The surface this binder covers is made almost entirely of loops, where exposed aromatic rings sit among acidic and polar side chains. It belongs to a discoidin domain-containing protein from Bacillales, and a 71-residue minibinder lies across it with two helices. All structures and outcomes here come from computation, and none has been measured.

Target sequence: MYAIYDKANVDVTVTGQTGLVKIPQAQMTATSTSFQPGDDPSNALDGDVNTWWHIKWFGTDPLPQSIILNLGGAYKISKLDYLPRPDGGNGTITAYNIYVSQDGVQYTKVASGAWLQNNLLKEVNFAPVNASYIKLEATAGSGGFASASELNVYKIIEAPTLQYGNVRRKAGHCSSSGEIGT

Starting binder: NAKKTIKKIEKRIELGLKDALEYKRRVKSDVKTMSSGEAEKKLEVFRKKMKLFLYDLALDQERLRELKEAQ

Co-folded model of the target and the binder:
């Protein structure tokens, strides 16, 4: 099968493409409303699935509890994924709310939902929104706890404008709508 | 790397056990000054939390064994 190239005189311009890209975890920082020492919220951003944030085991930290990511910049975001503990232990989040903020003080809810209680990767998509912070609030989790092995947030980017010059080594010359560079 | 992960798991176990022992001590002390009804409710909560914590501890210990044997 041969593509558009068999239309030697076709110019194609693509503008306004969007895509989702992970915000590098190294740019982000994490805090939480509760954590067990040794299971600090930063463990959700370290790329190691065998470490996790876990809320405090003993004391007065019932759900709901939250982990908050400072995104390291202002981005238009539309997706978060959540990796539970690989061992199936406590704190697999099964019900949640997602909030965002531009200033870290005023939060707006952008999603809520439920996830199956298993160790598979979970995700939530929401309407694109400008944010510098995102909060995952756990309202239910295994054992009555919350934990997170890894968190990732996805920003929206615009793809560069593409321009096709068919068969042009300047060979089939002289299209007026020539090339658009980016 | 496995050595860094082993150290983090060992630290989690150490800190968790420290907190669990302190919780046990606090509950044991608190129930001495409660009515029997209040004490039984507090002990029920204690038993449930300790059972969940010990389950997690067993998972951590198994993972440590696996990681150390793979070295």
């Amino acid at each position: 099968m041969y593509a558009i190239y068999d239309k030697a005189n076709v110019d194609v311009t693509v503008t306004g493409q969007t895509g989702l890209v992970k915000i590098p975890q190294a740019q982000m920082t994490a805090t939480s409303t509760s954590f067990q020492p040794g299971d600090d919220p930063s463990n959700a951003l370290d790329g190691d699935v065998n470490t996790w944030w876990h809320i405090k085991w003993f004391g007065t930290d019932p759900l709901p509890q939250s982990i908050i990511l400072n995104l390291g910049g202002a981005y238009k975001i539309s997706k978060l994924d959540y990796l539970p503990r690989p061992d199936g232990g406590n704190g697999t989040i099964t019900a949640y709310n997602i909030y965002v903020s531009q200033d870290g003080v005023q939060y707006t809810k952008v999603a809520s939902g439920a996830w199956l209680q298993n160790n598979l990767l979970k995700e939530v998509n929401f309407a694109p929104v400008n944010a510098s912070y995102i909060k995952l609030e756990a309202t239910a989790g295994s054992g009555g706890f919350a934990s997170a092995s890894e968190l990732n947030v996805y920003k929206i980017i615009e793809a560069p404008t593409l321009q096709y010059g068919n068969v042009r080594r300047k060979a089939g010359h002289c299209s007026s709508s020539g090339e658009i560079g980016t | 790397n496995a050595k860094k992960t082993i150290k983090k798991i060992e630290k989690r176990i150490e800190l968790g056990l420290k907190d669990a022992l302190e919780y046990k001590r606090r509950v044991k002390s608190d129930v001495k000054t409660m009515s029997s009804g209040e004490a039984e409710k507090k002990l029920e909560v204690f038993r449930k939390k300790m059972k969940l914590f010990l389950y997690d501890l067993a998972l951590d210990q198994e993972r440590l064994r696996e990681l150390k044997e793979a070295q």

Each round makes one change to the baseline, the best binder so far.

## Round 1: L15→F

L15, in the binder's first helix, rests against target P37. Phenylalanine here comes out behind in the prediction, so leucine stays. The ring still meets P37, and its extra bulk finds no new partner.

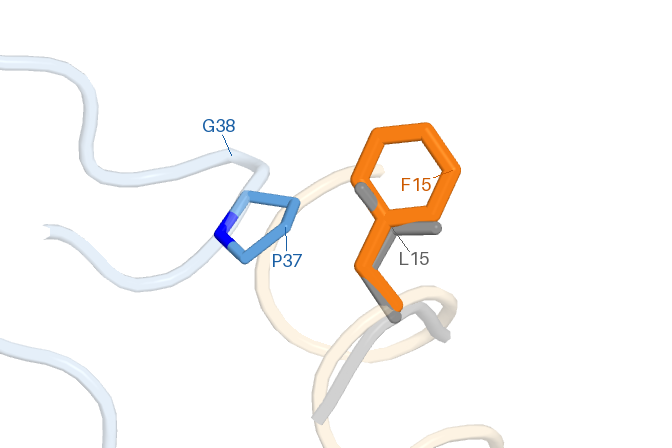
L15→F beside target P37 and G38, with the old side chain gray, the new one orange and target residues blue. In every panel, a dashed line is a polar contact in that particular model; the text follows the consensus of the predictions, so the two can differ.

## Round 2: F53→L

In the second helix, binder F53 packs against target W57 and F58. Leucine is predicted to be severely damaging and is rejected. The variant has no reliable docked position, suggesting that these two rings need a broad aromatic partner.

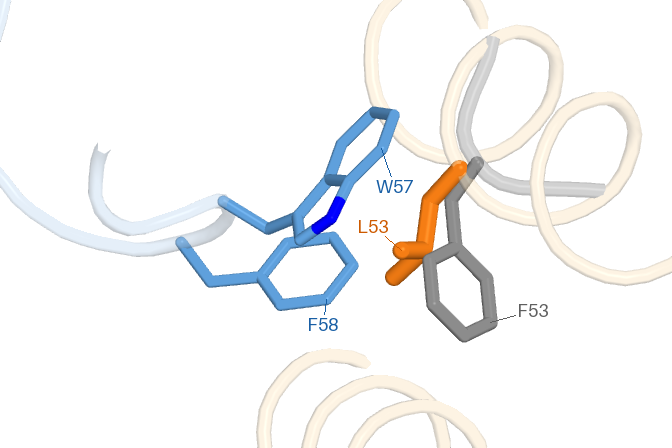
F53→L overlaid on the baseline pose, with target W57 and F58.

## Round 3: A2→I

Binder A2, near the start of the chain, has no lasting contact with the target. Isoleucine is predicted to be tolerated, without a gain, so alanine remains. The larger side chain also reaches nothing. A salt bridge from binder D19 to target K56 disappears at no apparent cost.

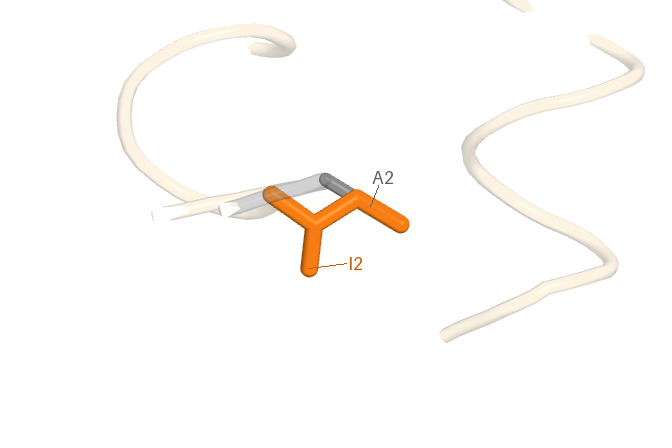
A2→I, with no target residue near enough to draw.

## Round 4: R63→K

R63, late in the binder's second helix, leans on target N50. Lysine is computed to be favorable and joins the baseline. It keeps the positive charge but only grazes N50, while binder T5 loses its contact with that residue and the D19 salt bridge drops out. These losses do not explain the gain.

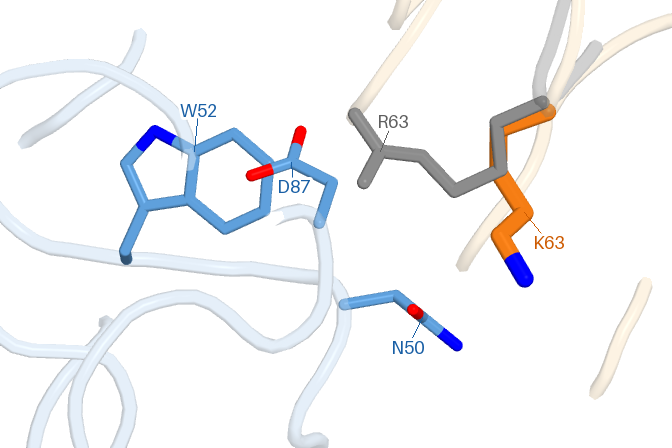
R63→K with target N50, W52 and D87.

## Round 5: Y23→W

From the first helix, binder Y23 lies against target F58. Tryptophan is expected to hurt badly, and the baseline keeps tyrosine. The new ring still touches F58, and binder D19 regains its bridge to target K56. The site may require tyrosine's particular shape, though the contacts reveal no clear fault.

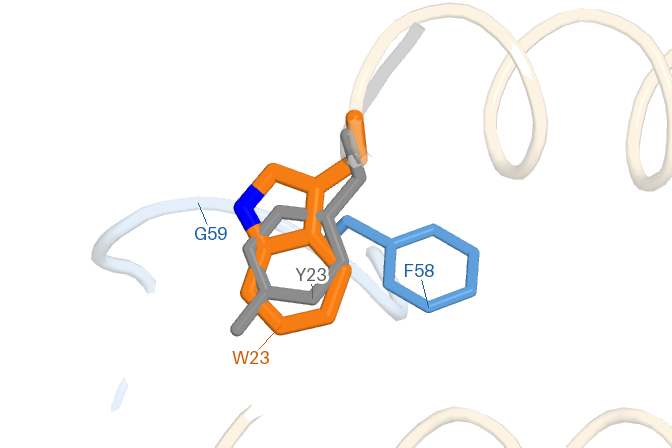
Y23→W near target F58 and G59.

## Round 6: R12→I

Binder R12 packs against target D39 and W52, forms a salt bridge with D39 and hydrogen-bonds to the backbone of target N50. With isoleucine the design falls far behind in the prediction and is dropped. No convincing complex emerges, probably because a short hydrocarbon supplies none of arginine's reach, charge or hydrogen bonding.

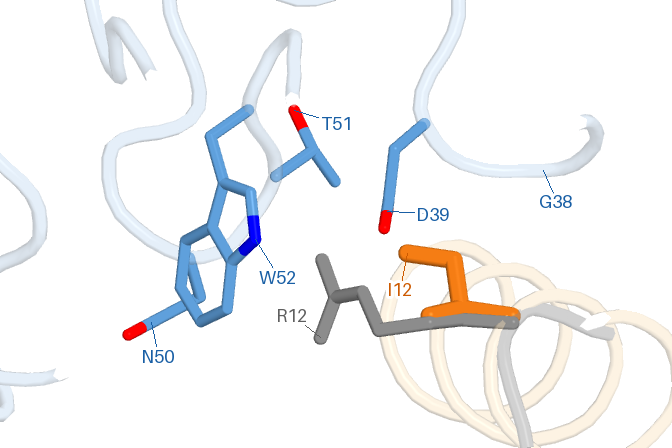
R12→I overlaid on the baseline pose, with target D39, N50 and W52.

## Round 7: L15→G

This change removes the binder side chain that covers target P37. It is computed to be highly unfavorable, so L15 stays. The binder's placement becomes uncertain. Glycine likely costs both a hydrophobic contact and some helix stability.

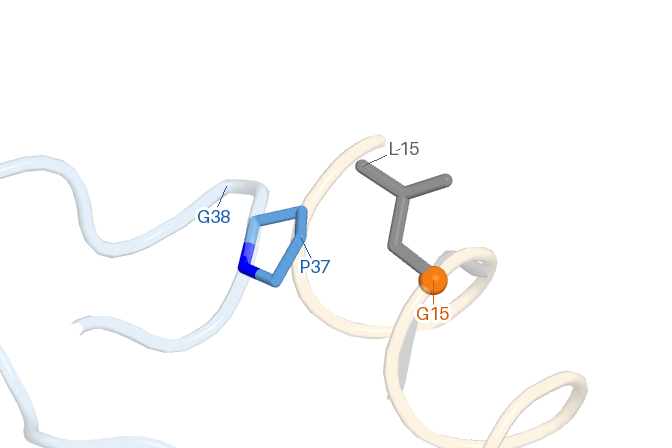
L15→G beside target P37 and G38.

## Round 8: K63→H

The binder's K63 only brushes target N50. Histidine is predicted to be damaging, and lysine is retained. H63 packs against N50 and hydrogen-bonds to it, but binder R12 loses its bond to the N50 backbone. That may be a poor trade, and histidine also gives up most of the positive charge.

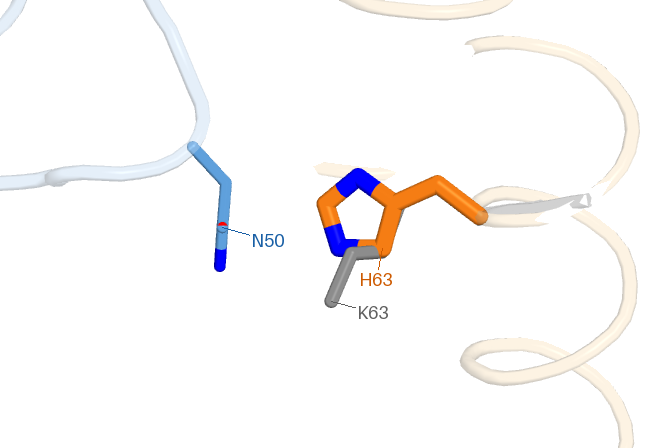
K63→H with target N50.

## Round 9: Y23→V

Valine puts a small, branched side chain where binder Y23 meets target F58. The variant comes out far behind in the prediction and is set aside. V23 still touches F58, and binder F46, K49 and M50 now do too. With both a larger and a smaller replacement faring poorly, tyrosine's fit seems to matter more than added contacts.

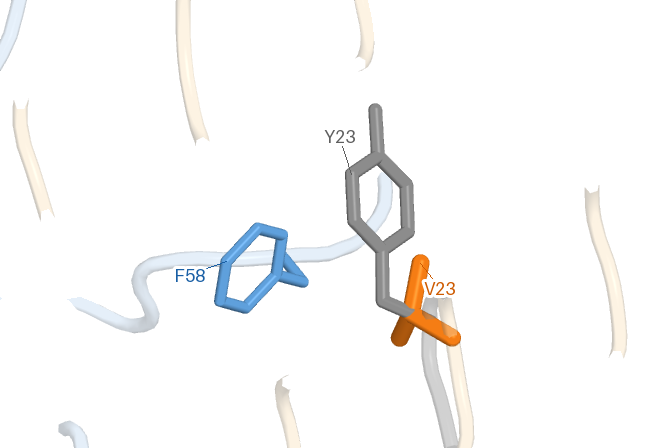
Y23→V against target F58.

## Round 10: T5→E

Early in the first helix, binder T5 sits against target D48 and hydrogen-bonds to it. Glutamate is expected to hurt severely, so threonine remains. The model finds no dependable pose, plausibly because a hydrogen-bond donor has become a negative charge facing another.

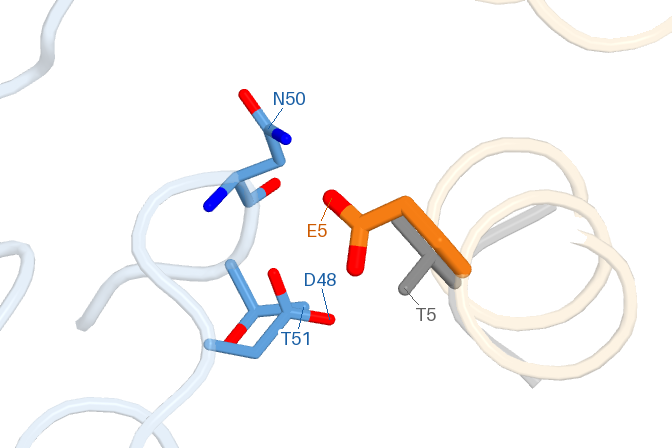
T5→E overlaid on the baseline pose, with target D48, N50 and T51.

## Round 11: F53→R

Arginine replaces the binder ring that contacts target W57 and F58. This is computed to be strongly unfavorable and is discarded. Again the docking is uncertain. Arginine can stack on aromatic rings, but like leucine it apparently cannot replace phenylalanine's rigid, nonpolar face.

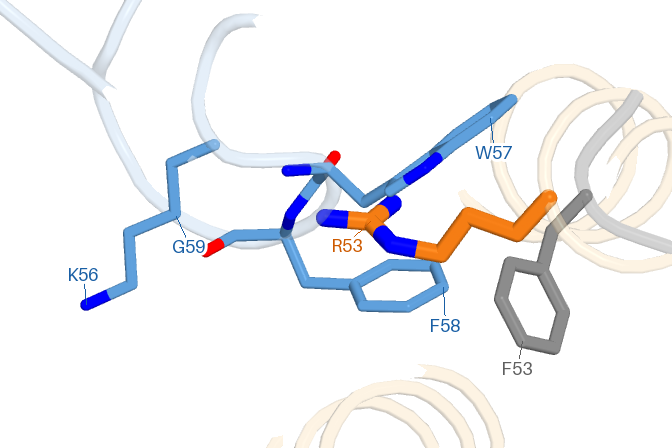
F53→R overlaid on the baseline pose, with target K56, W57 and F58.

## Round 12: L52→I

Binder L52, in the second helix, nestles against target N90, G143 and F145, and its backbone hydrogen-bonds to N90. Its isomer isoleucine is predicted to be very damaging, so the baseline holds. No trustworthy pose remains. Branching closer to the backbone probably spoils a snug fit, even with size and hydrophobicity unchanged.

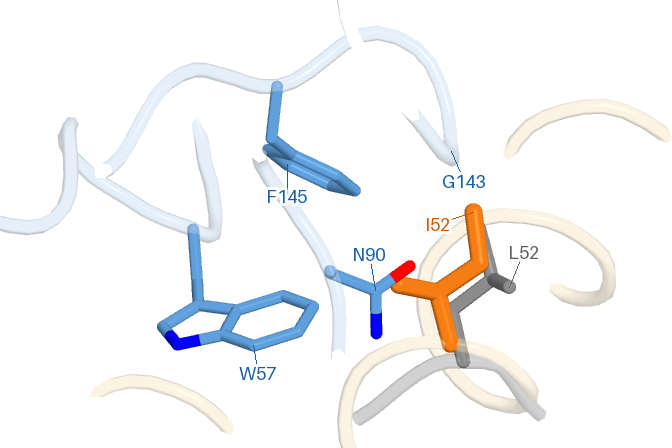
L52→I overlaid on the baseline pose, with target N90, G143 and F145.

## Round 13: A58→P

Binder A58 lies in the second helix and makes no consistent target contact. Proline is predicted to be advantageous and is carried forward. It makes no steady contact either, so the interface offers no explanation. Proline usually bends or disrupts a helix, making this a result to generalize with caution.

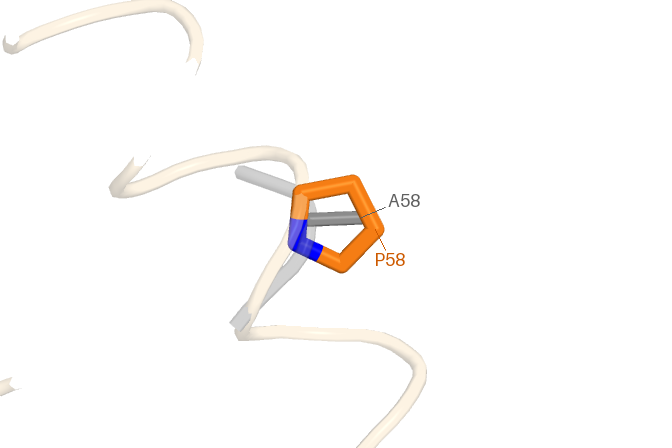
A58→P, with no target residue close enough to show.

## Round 14: F53→L

Leucine is tried again at binder F53, the partner of target W57 and F58, now with K63 and P58 in the binder. It comes out far behind in the prediction, and phenylalanine stays. This time the model shows L53 touching W57 but missing F58, which binder M50 contacts instead. Spanning both rings appears to be phenylalanine's contribution.

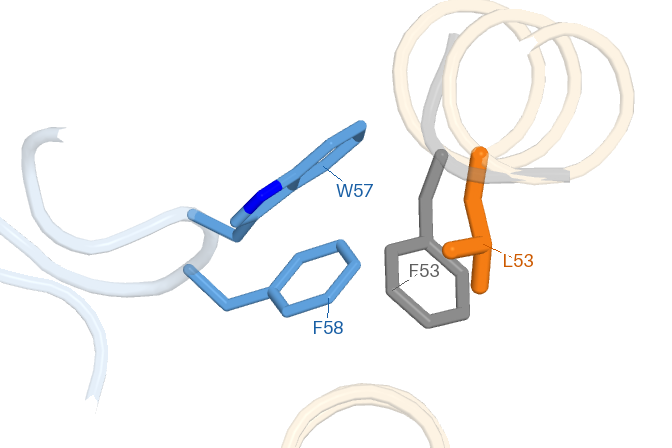
F53→L with target W57 and F58.

## Round 15: G16→K

G16, in the binder's first helix, makes only glancing contact with target Q36 and F58. Lysine is expected to help and enters the baseline. It packs against Q36, binder M50 reaches F58, and binder K49 moves its hydrogen bond from the backbone of target G59 to that of W57. Better packing and a steadier helix may both contribute.

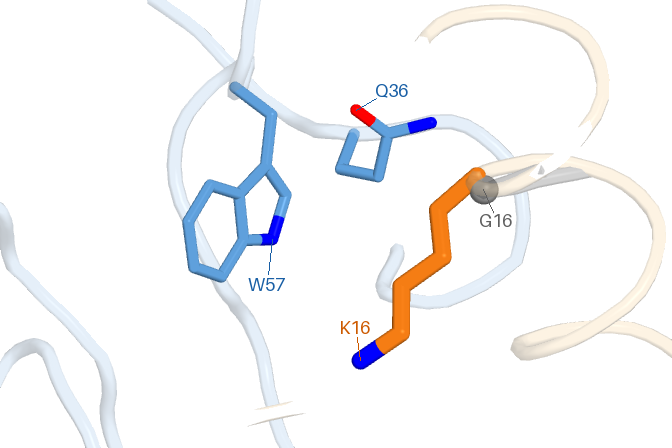
G16→K near target Q36 and W57.

## Round 16: R26→P

Binder R26, in the first helix, now donates a hydrogen bond to the backbone of target F58. Proline is computed to be very unfavorable and is not kept. The bond vanishes and the binder shifts. Its L15 and K16 reach target W57, while its T5, K8 and R12 lose contacts with target D48, T51 and N50, respectively. The missing bond, a distorted helix or both could be responsible.

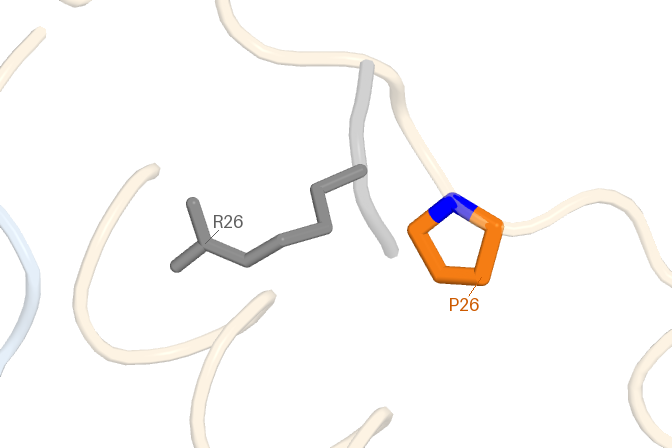
R26→P with the earlier binder overlaid on the new pose and no target residue near enough to draw.

## Round 17: D60→S

In the second helix, binder D60 sits close to the like charge of target D87. Serine is predicted to be tolerated but no better, so aspartate stays. S60 skims target W52. Binder K16 and L52 gain contact with target W57, while K16 leaves target Q36 and binder M50 leaves target F58. Either the repulsion is mild or these rearrangements offset its removal.

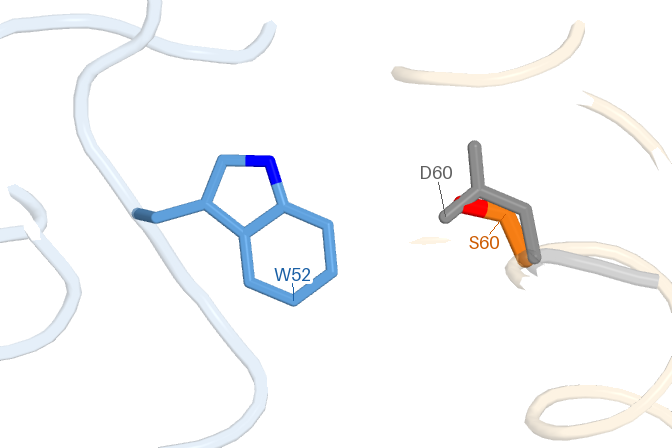
D60→S beside target W52.

## Round 18: L15→F

Phenylalanine is retried at binder L15, which covers target P37 and now neighbors the binder's K16. The prediction comes out about level, and leucine is kept. The ring touches both P37 and target G38. Its earlier penalty is gone, suggesting that the effect depends on the rest of the binder.

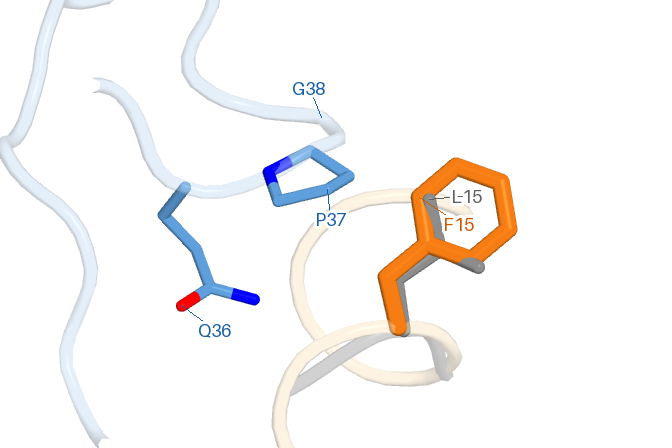
L15→F with target Q36, P37 and G38.

## What the target wants

The best design carries G16→K, A58→P and R63→K. It comes out far ahead of the starting binder in the prediction, with a confidently modelled interface.

Final binder: NAKKTIKKIEKRIELKLKDALEYKRRVKSDVKTMSSGEAEKKLEVFRKKMKLFLYDLPLDQEKLRELKEAQ

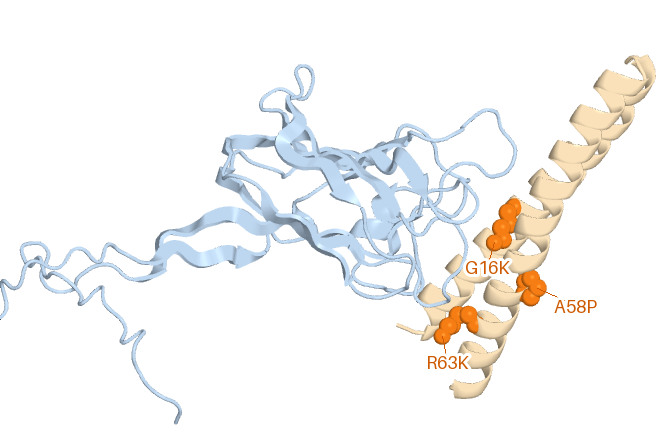
The final complex, with the target pale blue, the binder pale orange and the changed side chains as orange spheres.

The predictions favor closely fitted side chains around the target's aromatic loops: binder F53 across W57 and F58, binder Y23 against F58, and binder L52 against G143 and F145. Binder position 15 needs a hydrophobic side chain over target P37, with leucine at least as good as phenylalanine.

Along the target's acidic stretch, they favor hydrogen-bond donors and positive charge, especially binder T5 at D48 and binder R12 at D39. Binder K8 pairs with target D46, and binder D56 with target R85 and N90, though neither position was varied. Lysine is the preferred residue among those tried at binder positions 16 and 63, and proline at 58 helps for unclear reasons.

In these models, the things to avoid are resizing or reshaping the fitted side chains, facing target D48 with an acid, stripping binder position 12 of its arginine, and placing glycine at 15 or proline at 26. An added contact is not enough by itself to improve predicted binding.